# Mutating a helical minibinder against a nuclear transport factor 2 family protein

The target was a nuclear transport factor 2 family protein from Alphaproteobacteria, or possibly one domain of it: MSDRTERDVAAVRAYLEASMRPDPVAAAACVAPQFLCRFTGNREFTAPDGPTRVNTARYAWVKKRIDRYDAMPDGARTVVYCTGHLYGAWPDGTPFDHNRFVDRFVVEDGLIWETDVWNDSAEWLLDPALSRR

The starting binder had 67 residues: GTPRATLRSYLQWAKEEEARYKRHLRRAQQRAADGDTTDEIEAEIEELKEYVQYAKDLKAKVQRMLA

This is the structural model for those sequences.
Amino acid sequence: MSDRTERDVAAVRAYLEASMRPDPVAAAACVAPQFLCRFTGNREFTAPDGPTRVNTARYAWVKKRIDRYDAMPDGARTVVYCTGHLYGAWPDGTPFDHNRFVDRFVVEDGLIWETDVWNDSAEWLLDPALSRR
Amino acid sequence: GTPRATLRSYLQWAKEEEARYKRHLRRAQQRAADGDTTDEIEAEIEELKEYVQYAKDLKAKVQRMLA
Repeated sequence: MSDRTERDVAAVRAYLEASMRPDPVAAAACVAPQFLCRFTGNREFTAPDGPTRVNTARYAWVKKRIDRYDAMPDGARTVVYCTGHLYGAWPDGTPFDHNRFVDRFVVEDGLIWETDVWNDSAEWLLDPALSRR
Repeated sequence: GTPRATLRSYLQWAKEEEARYKRHLRRAQQRAADGDTTDEIEAEIEELKEYVQYAKDLKAKVQRMLA
């Protein structure tokens, strides 16, 4: 993995760690001024605290357990995928784990320009029995 | 810098997060007090304590930035 690729993955790691605290001030420092998040449900946010606020309405609490990073160069940019699981509790206090997520990032000059977020939460809301593992 | 209205929004959010994690922590601690002493419950309690502290840290950080 190239030095640029390593630095760009580290930038994504820093962003995710700040987001998971959460620390929206620190997370904002990780993104470009033109930052765009395409969140679950095809919702768009231009600042990192947007997705986290959606999560407070969806879950009593939620965090990420990150399993791996995969990165590839794309010209001056690096595309980084982060995969893992969400865990936490539903609003009624019922715990969950093993909600799969994929976050895609576009990084240029050490700053995140774009992120896309997918997870299993919509499937579980449609069929709650799936969340019991 | 971060606009003051955004910082005030973050302060309110940090207060809400602290309260939310404290409720979950209290619930987990009650389960342990009721006899559920598995390694899973102990790990959950430690994780929730960490997140309560993170919410407190954010609150303090934003208060300093607003000062």

The site on the target included a stretch from R21 to V25, a helical face bearing D49, R53 and T56, and a loop at A60 leading into a strand with W61 and K63. Two binder helices lay across it. All structures and outcomes here were computed; none came from an assay.

Each variant was made from, and compared with, the best design so far, called the template. The starting binder was the first template.

## H24W and K61V

Binder H24, on helix 1, rested against target A60, while binder K61, on helix 2, formed a salt bridge with target D23 and touched V25. The prediction for the pair was worse binding. The variant could not be placed reliably on the target, and the effects of added bulk and lost charge could not be separated.

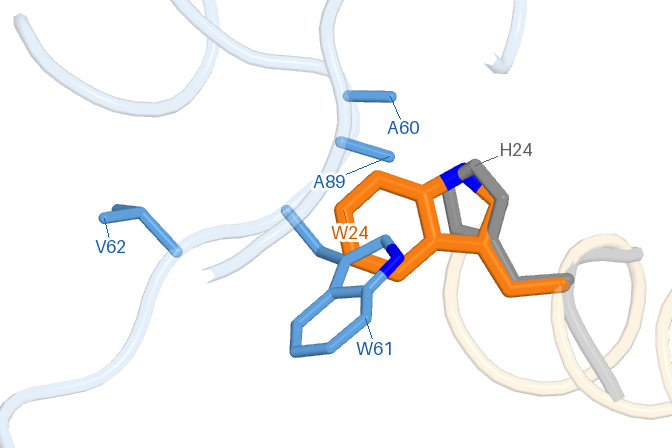
H24W overlaid on the template's pose, with the old side chain gray, the new one orange, and target A60, W61, V62 and A89 blue. Throughout, dashed lines are the polar contacts of just the one model drawn; some don't hold up in repeat predictions, and the text doesn't count them.

## R20W

Binder R20, on helix 1, lay against target T56 and hydrogen-bonded to the backbone of A60. The computed effect of tryptophan was unfavorable for binding. No dependable pose emerged, but a rigid indole may be unable to reach the backbone as a flexible arginine can.

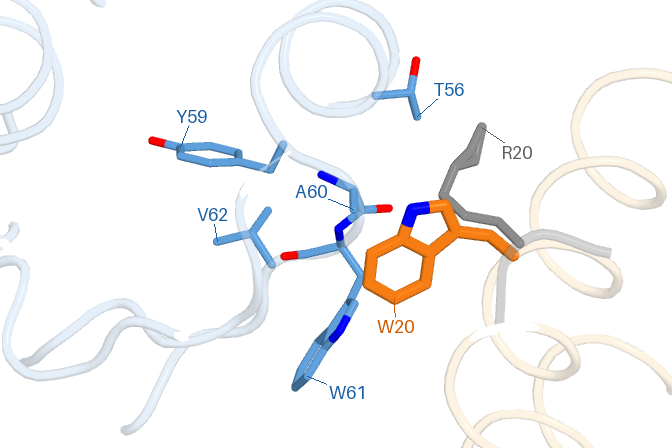
R20W on the template's pose, near target T56, Y59, A60 and W61.

## K61L

Leucine replaced the binder lysine that paired with target D23 and touched V25. With K61L, the binder was predicted to bind less avidly. Its placement was uncertain. Leucine could in principle still pack against V25, so the missing salt bridge was the likelier cause.

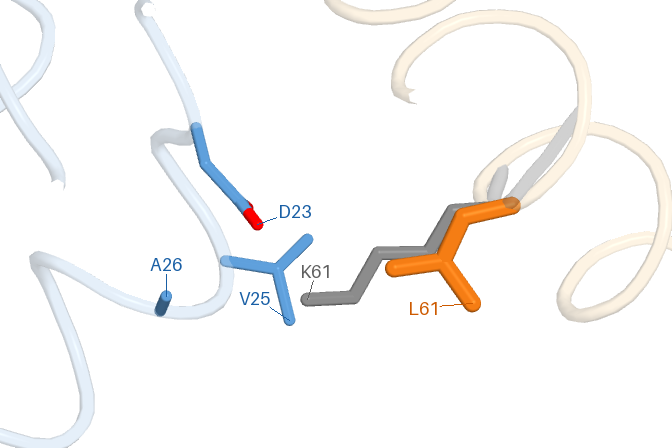
K61L on the template's pose, near target D23, V25 and A26.

## R20Y and Y51E

Binder R20 contacted target T56 and A60, and binder Y51, on helix 2, leaned on target W61 and K63. Per the model, these mutations probably lowered affinity. The new contacts were unresolved, and losing either the flexible cation or the aromatic ring could have been responsible.

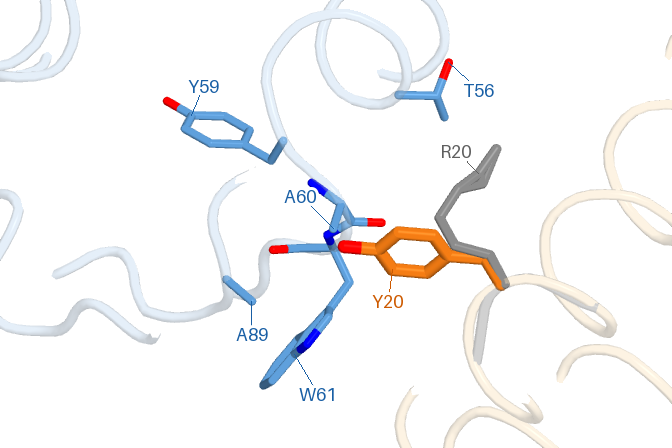
R20Y superimposed on the template, with target T56, Y59, A60 and W61.

## Y10V

Binder Y10, on helix 1, covered target P24 and V25 and hydrogen-bonded to D49. Against the template, Y10V gave weaker predicted binding and no trustworthy pose. Valine is short and favors helices only weakly, and it probably could not span the same surface.

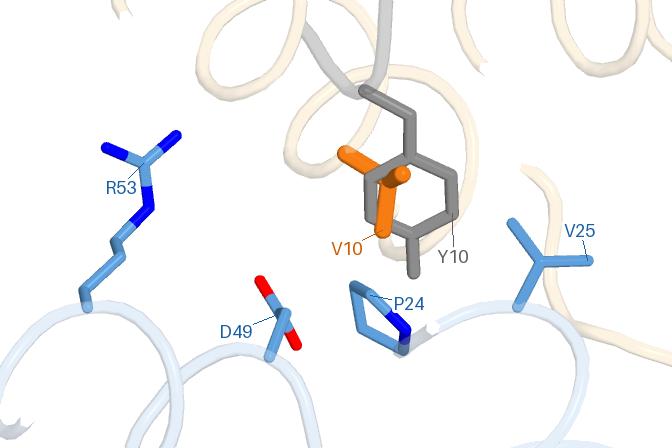
Y10V beside target P24, V25, D49 and R53.

## S9W and R20I

On helix 1, binder S9 hydrogen-bonded to target R53, as binder R20 did to the backbone of target A60. Adding both mutations was expected to weaken binding. The complex was poorly defined. Each mutation replaced a hydrogen-bonding residue with a hydrophobic one, so neither could be blamed alone.

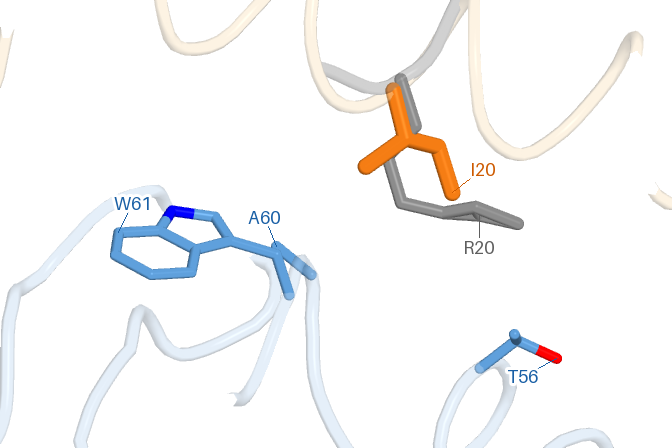
R20I on the template's pose, near target T56, A60 and W61.

## Y10R

Arginine replaced the binder tyrosine that met target P24, V25 and D49. The computed verdict was worse binding, with no settled pose. Although arginine might pair with D49, it would probably cover the proline and valine less well than an aromatic ring.

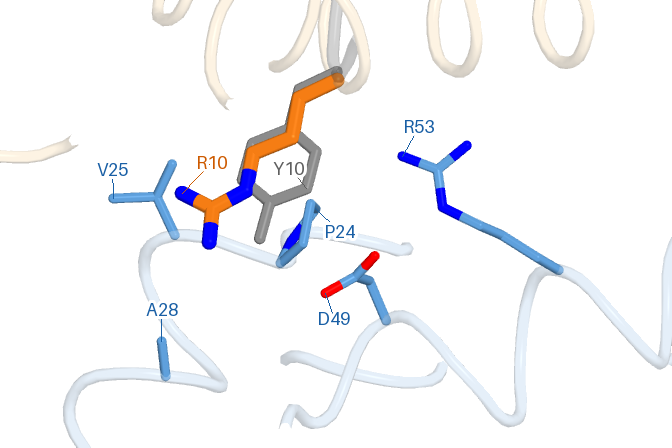
R10 of the Y10R variant, overlaid on the template beside target P24, V25, A28 and D49.

## Y10G and R27Y

Binder Y10 lay over target P24 and V25, whereas binder R27, farther along helix 1, only grazed target D92 and G93. The modelled effect of the pair was unfavorable for binding, and the geometry was uncertain. Glycine removes the side chain and tends to loosen helices, but R27Y may also have contributed.

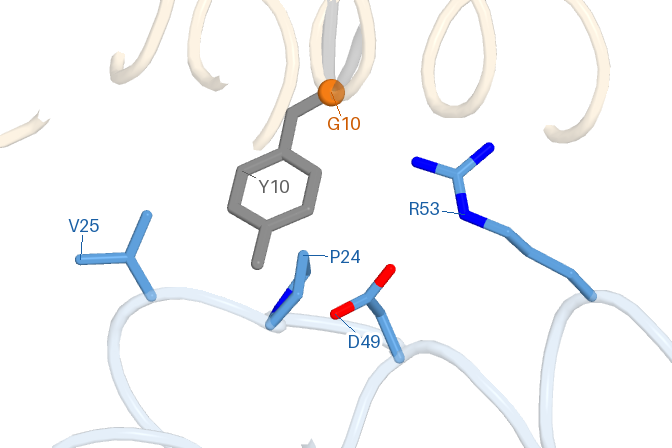
Y10G on the template's pose, near target P24, V25, D49 and R53.

## Y10F

This mutation removed only the hydroxyl of binder Y10, its link to target D49. With Y10F, the binder was expected to hold the target less avidly. No reliable contacts could be assigned, but the result suggested that the ring alone was insufficient in this template.

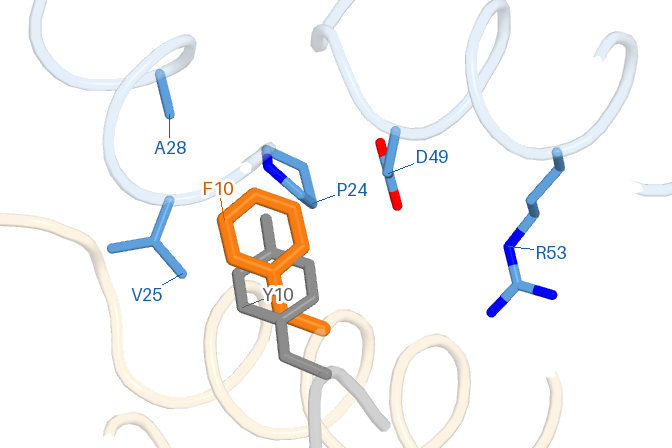
Y10F beside target P24, V25, A28, D49 and R53.

## R20S

Serine shortened the binder side chain that reached target T56 and A60. According to the model, R20S probably reduced affinity. The pose was doubtful. Serine can donate a hydrogen bond, so the likely deficit was reach, charge or both.

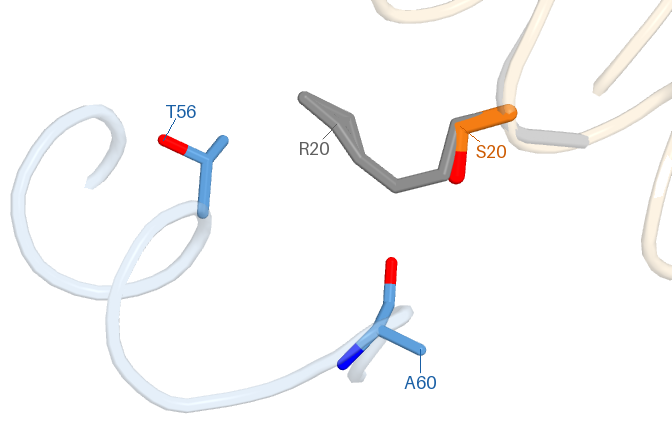
R20S superimposed on the template, with target T56 and A60.

## H24F and E47Q

Binder H24 touched target A60, while binder E47, on helix 2, had no persistent partner on the target. Relative to the template, predicted binding was weaker. Without a credible pose, the contacts offered no explanation.

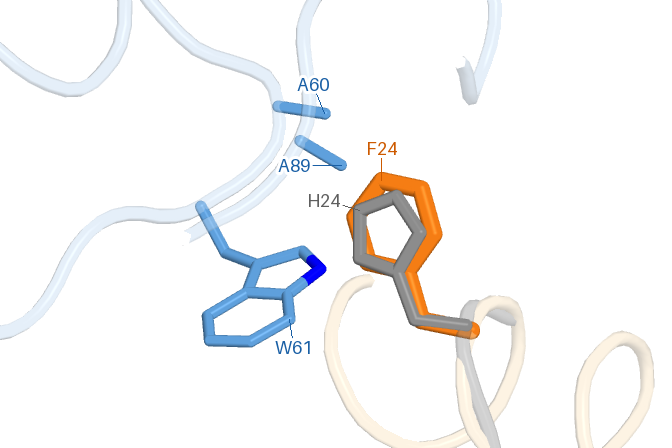
H24F on the template's pose, near target A60, W61 and A89.

## Y54F

Binder Y54, on helix 2, lay against target R21. Introducing Y54F was predicted to make binding weaker. The variant's position was unclear, but because only a hydroxyl had been removed, a polar group may be useful beside this arginine.

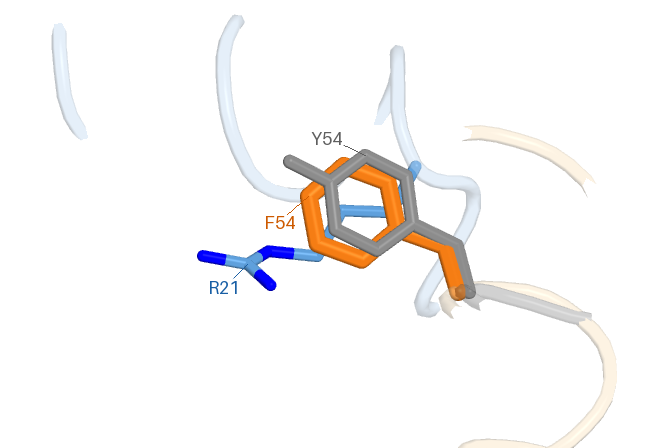
Y54F overlaid on the template beside target R21.

## E47Q

This variant neutralized binder E47, which lacked a lasting target contact, and left H24 intact. The prediction was for worse binding, with no firm placement. Direct contacts did not explain this, although longer-range attraction to target K63 may have been lost.

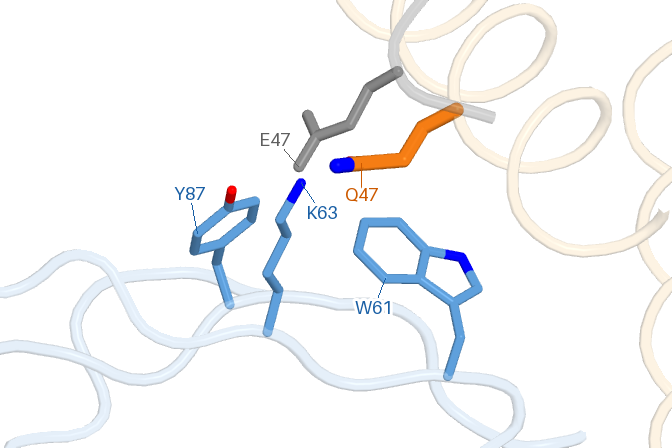
E47Q beside target W61, K63 and Y87.

## Y10K and E47L

Binder Y10 engaged target P24, V25 and D49, while binder E47 had no stable partner. The predicted effect of replacing both was unfavorable for binding. The new contacts were unknown, but the result agreed with the single mutations that had removed either the tyrosine or the acid.

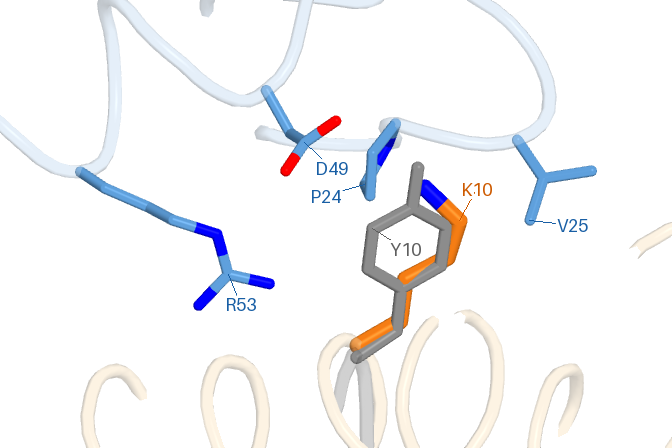
Y10K on the template's pose, near target P24, V25, D49 and R53.

## R27E

Binder R27 brushed the target loop at D92 and G93. With its charge reversed, the model suggested, the binder might well bind less avidly. No convincing pose was found, although repulsion between the new glutamate and D92 was a plausible cause.

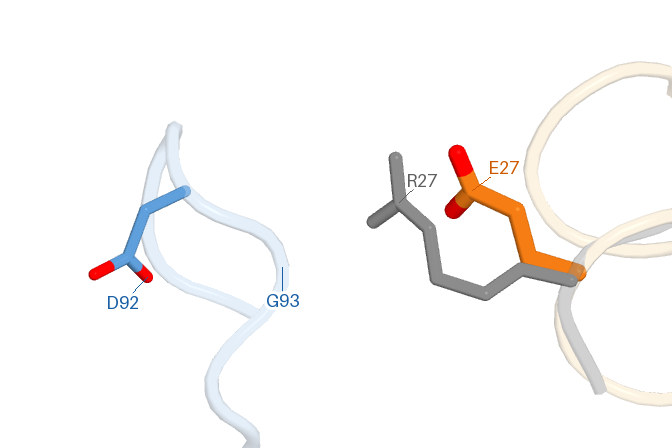
R27E superimposed on the template, with target D92 and G93.

## R20K

Lysine replaced the binder arginine that lay against target T56 and bonded to the backbone of A60. Per the model, R20K probably boosted affinity. Binder K20 hydrogen-bonded to the backbone of T56 and packed against A60, exchanging the roles of the two partners.

Unlike tryptophan or serine, lysine kept a positive charge on a long, flexible chain. Its compact ammonium group may have fitted among the target's backbone carbonyls more easily than arginine's broad guanidinium. This variant became the template.

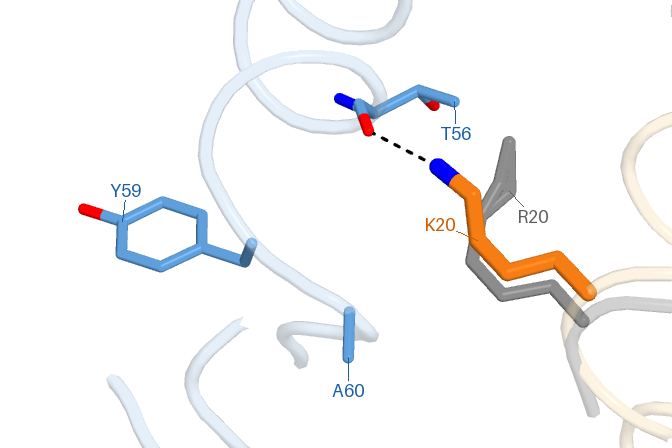
R20K beside target T56, Y59 and A60.

## Y10E and R31W

In the new template, binder Y10 still covered target P24 and V25, though without the hydrogen bond to D49. Binder R31, on helix 1, scarcely reached target G93. Against this template, predicted binding was far weaker, and the variant had no reliable pose. A carboxylate would probably suit the nonpolar patch poorly, but its share of the loss was not isolated from that of R31W. Neither mutation was kept.

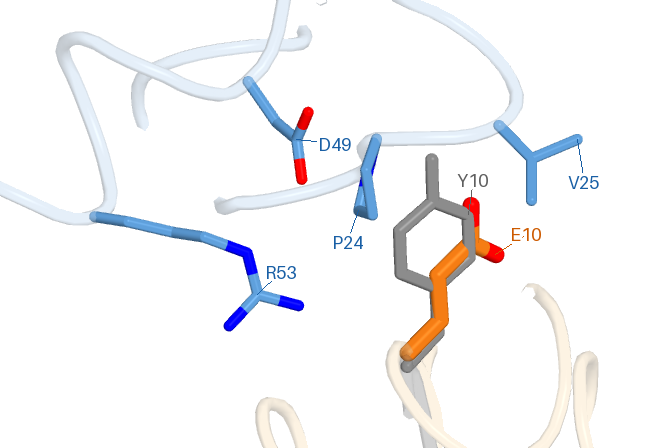
Y10E on the template's pose, near target P24, V25, D49 and R53.

## Y51F

Binder Y51 now lay against target R21 and K63. Adding Y51F was predicted to make binding far tighter. Binder F51 retained both partners and also packed against target W61, a contact the tyrosine had made in the starting binder but lacked in this template.

The indole of W61 and the aliphatic stems of R21 and K63 can offer a largely nonpolar surface. Removing the hydroxyl probably let the ring settle there without the cost of burying a polar group. The variant, carrying R20K and Y51F, became the template.

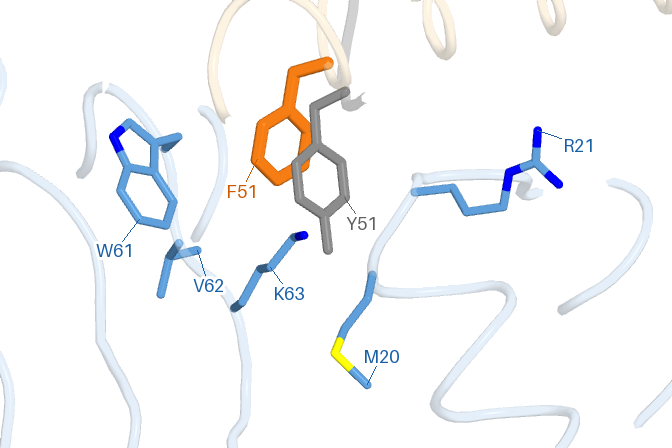
Y51F among target M20, R21, W61, V62 and K63.

## E17L and Y54N

Binder E17, on helix 1, touched target T56, and binder Y54 rested on target R21. The computed verdict on the pair was better binding. Binder L17 packed against target P22 as well as T56. Binder N54 stayed against R21 and hydrogen-bonded to both its backbone and its side chain. Elsewhere, binder K20 gained a hydrogen bond to the backbone of target A60, while binder W13 lost contact with target P22.

Leucine plausibly suited the proline ring and threonine methyl group better than glutamate had. Asparagine's bonds were consistent with the preference for polarity suggested by Y54F. Neither mutation was tested alone, so the gain belonged to the pair, and both were kept.

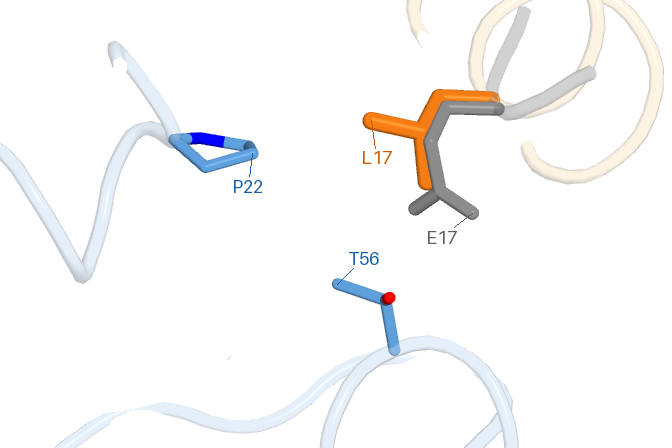
E17L beside target P22 and T56.

## The design with E17L, R20K, Y51F and Y54N

The best design overall had a confidently modelled interface and was predicted to bind far better than the starting binder.

Its sequence was: GTPRATLRSYLQWAKELEAKYKRHLRRAQQRAADGDTTDEIEAEIEELKEFVQNAKDLKAKVQRMLA

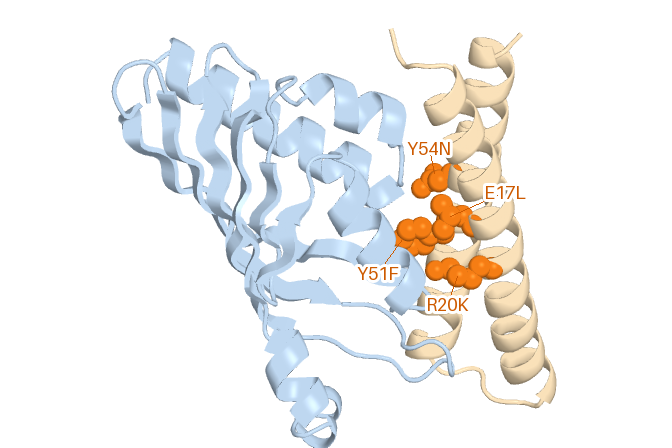
The final complex, with the target pale blue, the binder pale orange, and side chains that differ from the start as orange spheres.

## What the target wants from a binder

The predictions favored nonpolar packing at the center of the site, most clearly from phenylalanine at binder position 51 against target R21, W61 and K63. They also favored lysine at binder position 20, which finally bonded to the backbone of target T56, Y59 and A60. Binder L17 near target P22 and binder N54 beside target R21 were supported as a pair.

Binder Y10, over target P24 and V25, was preferred to every replacement tried, and binder K61 was preferred to leucine opposite target D23. Peripheral charges also appeared worth keeping: in the final model, binder E47 formed a salt bridge with target K63, and binder R27 engaged target P91 and D92. Binder W13, Y21, L48, L58 and M65 supplied further packing but were never varied.

The predictions disfavored tryptophan or serine at binder position 20, loss of charge at 47 or 61, and an acid at 27. Removing a tyrosine hydroxyl improved modelled binding at position 51 but weakened it at 10 and 54 in the starting binder, so even this small mutation had to be judged by its surroundings.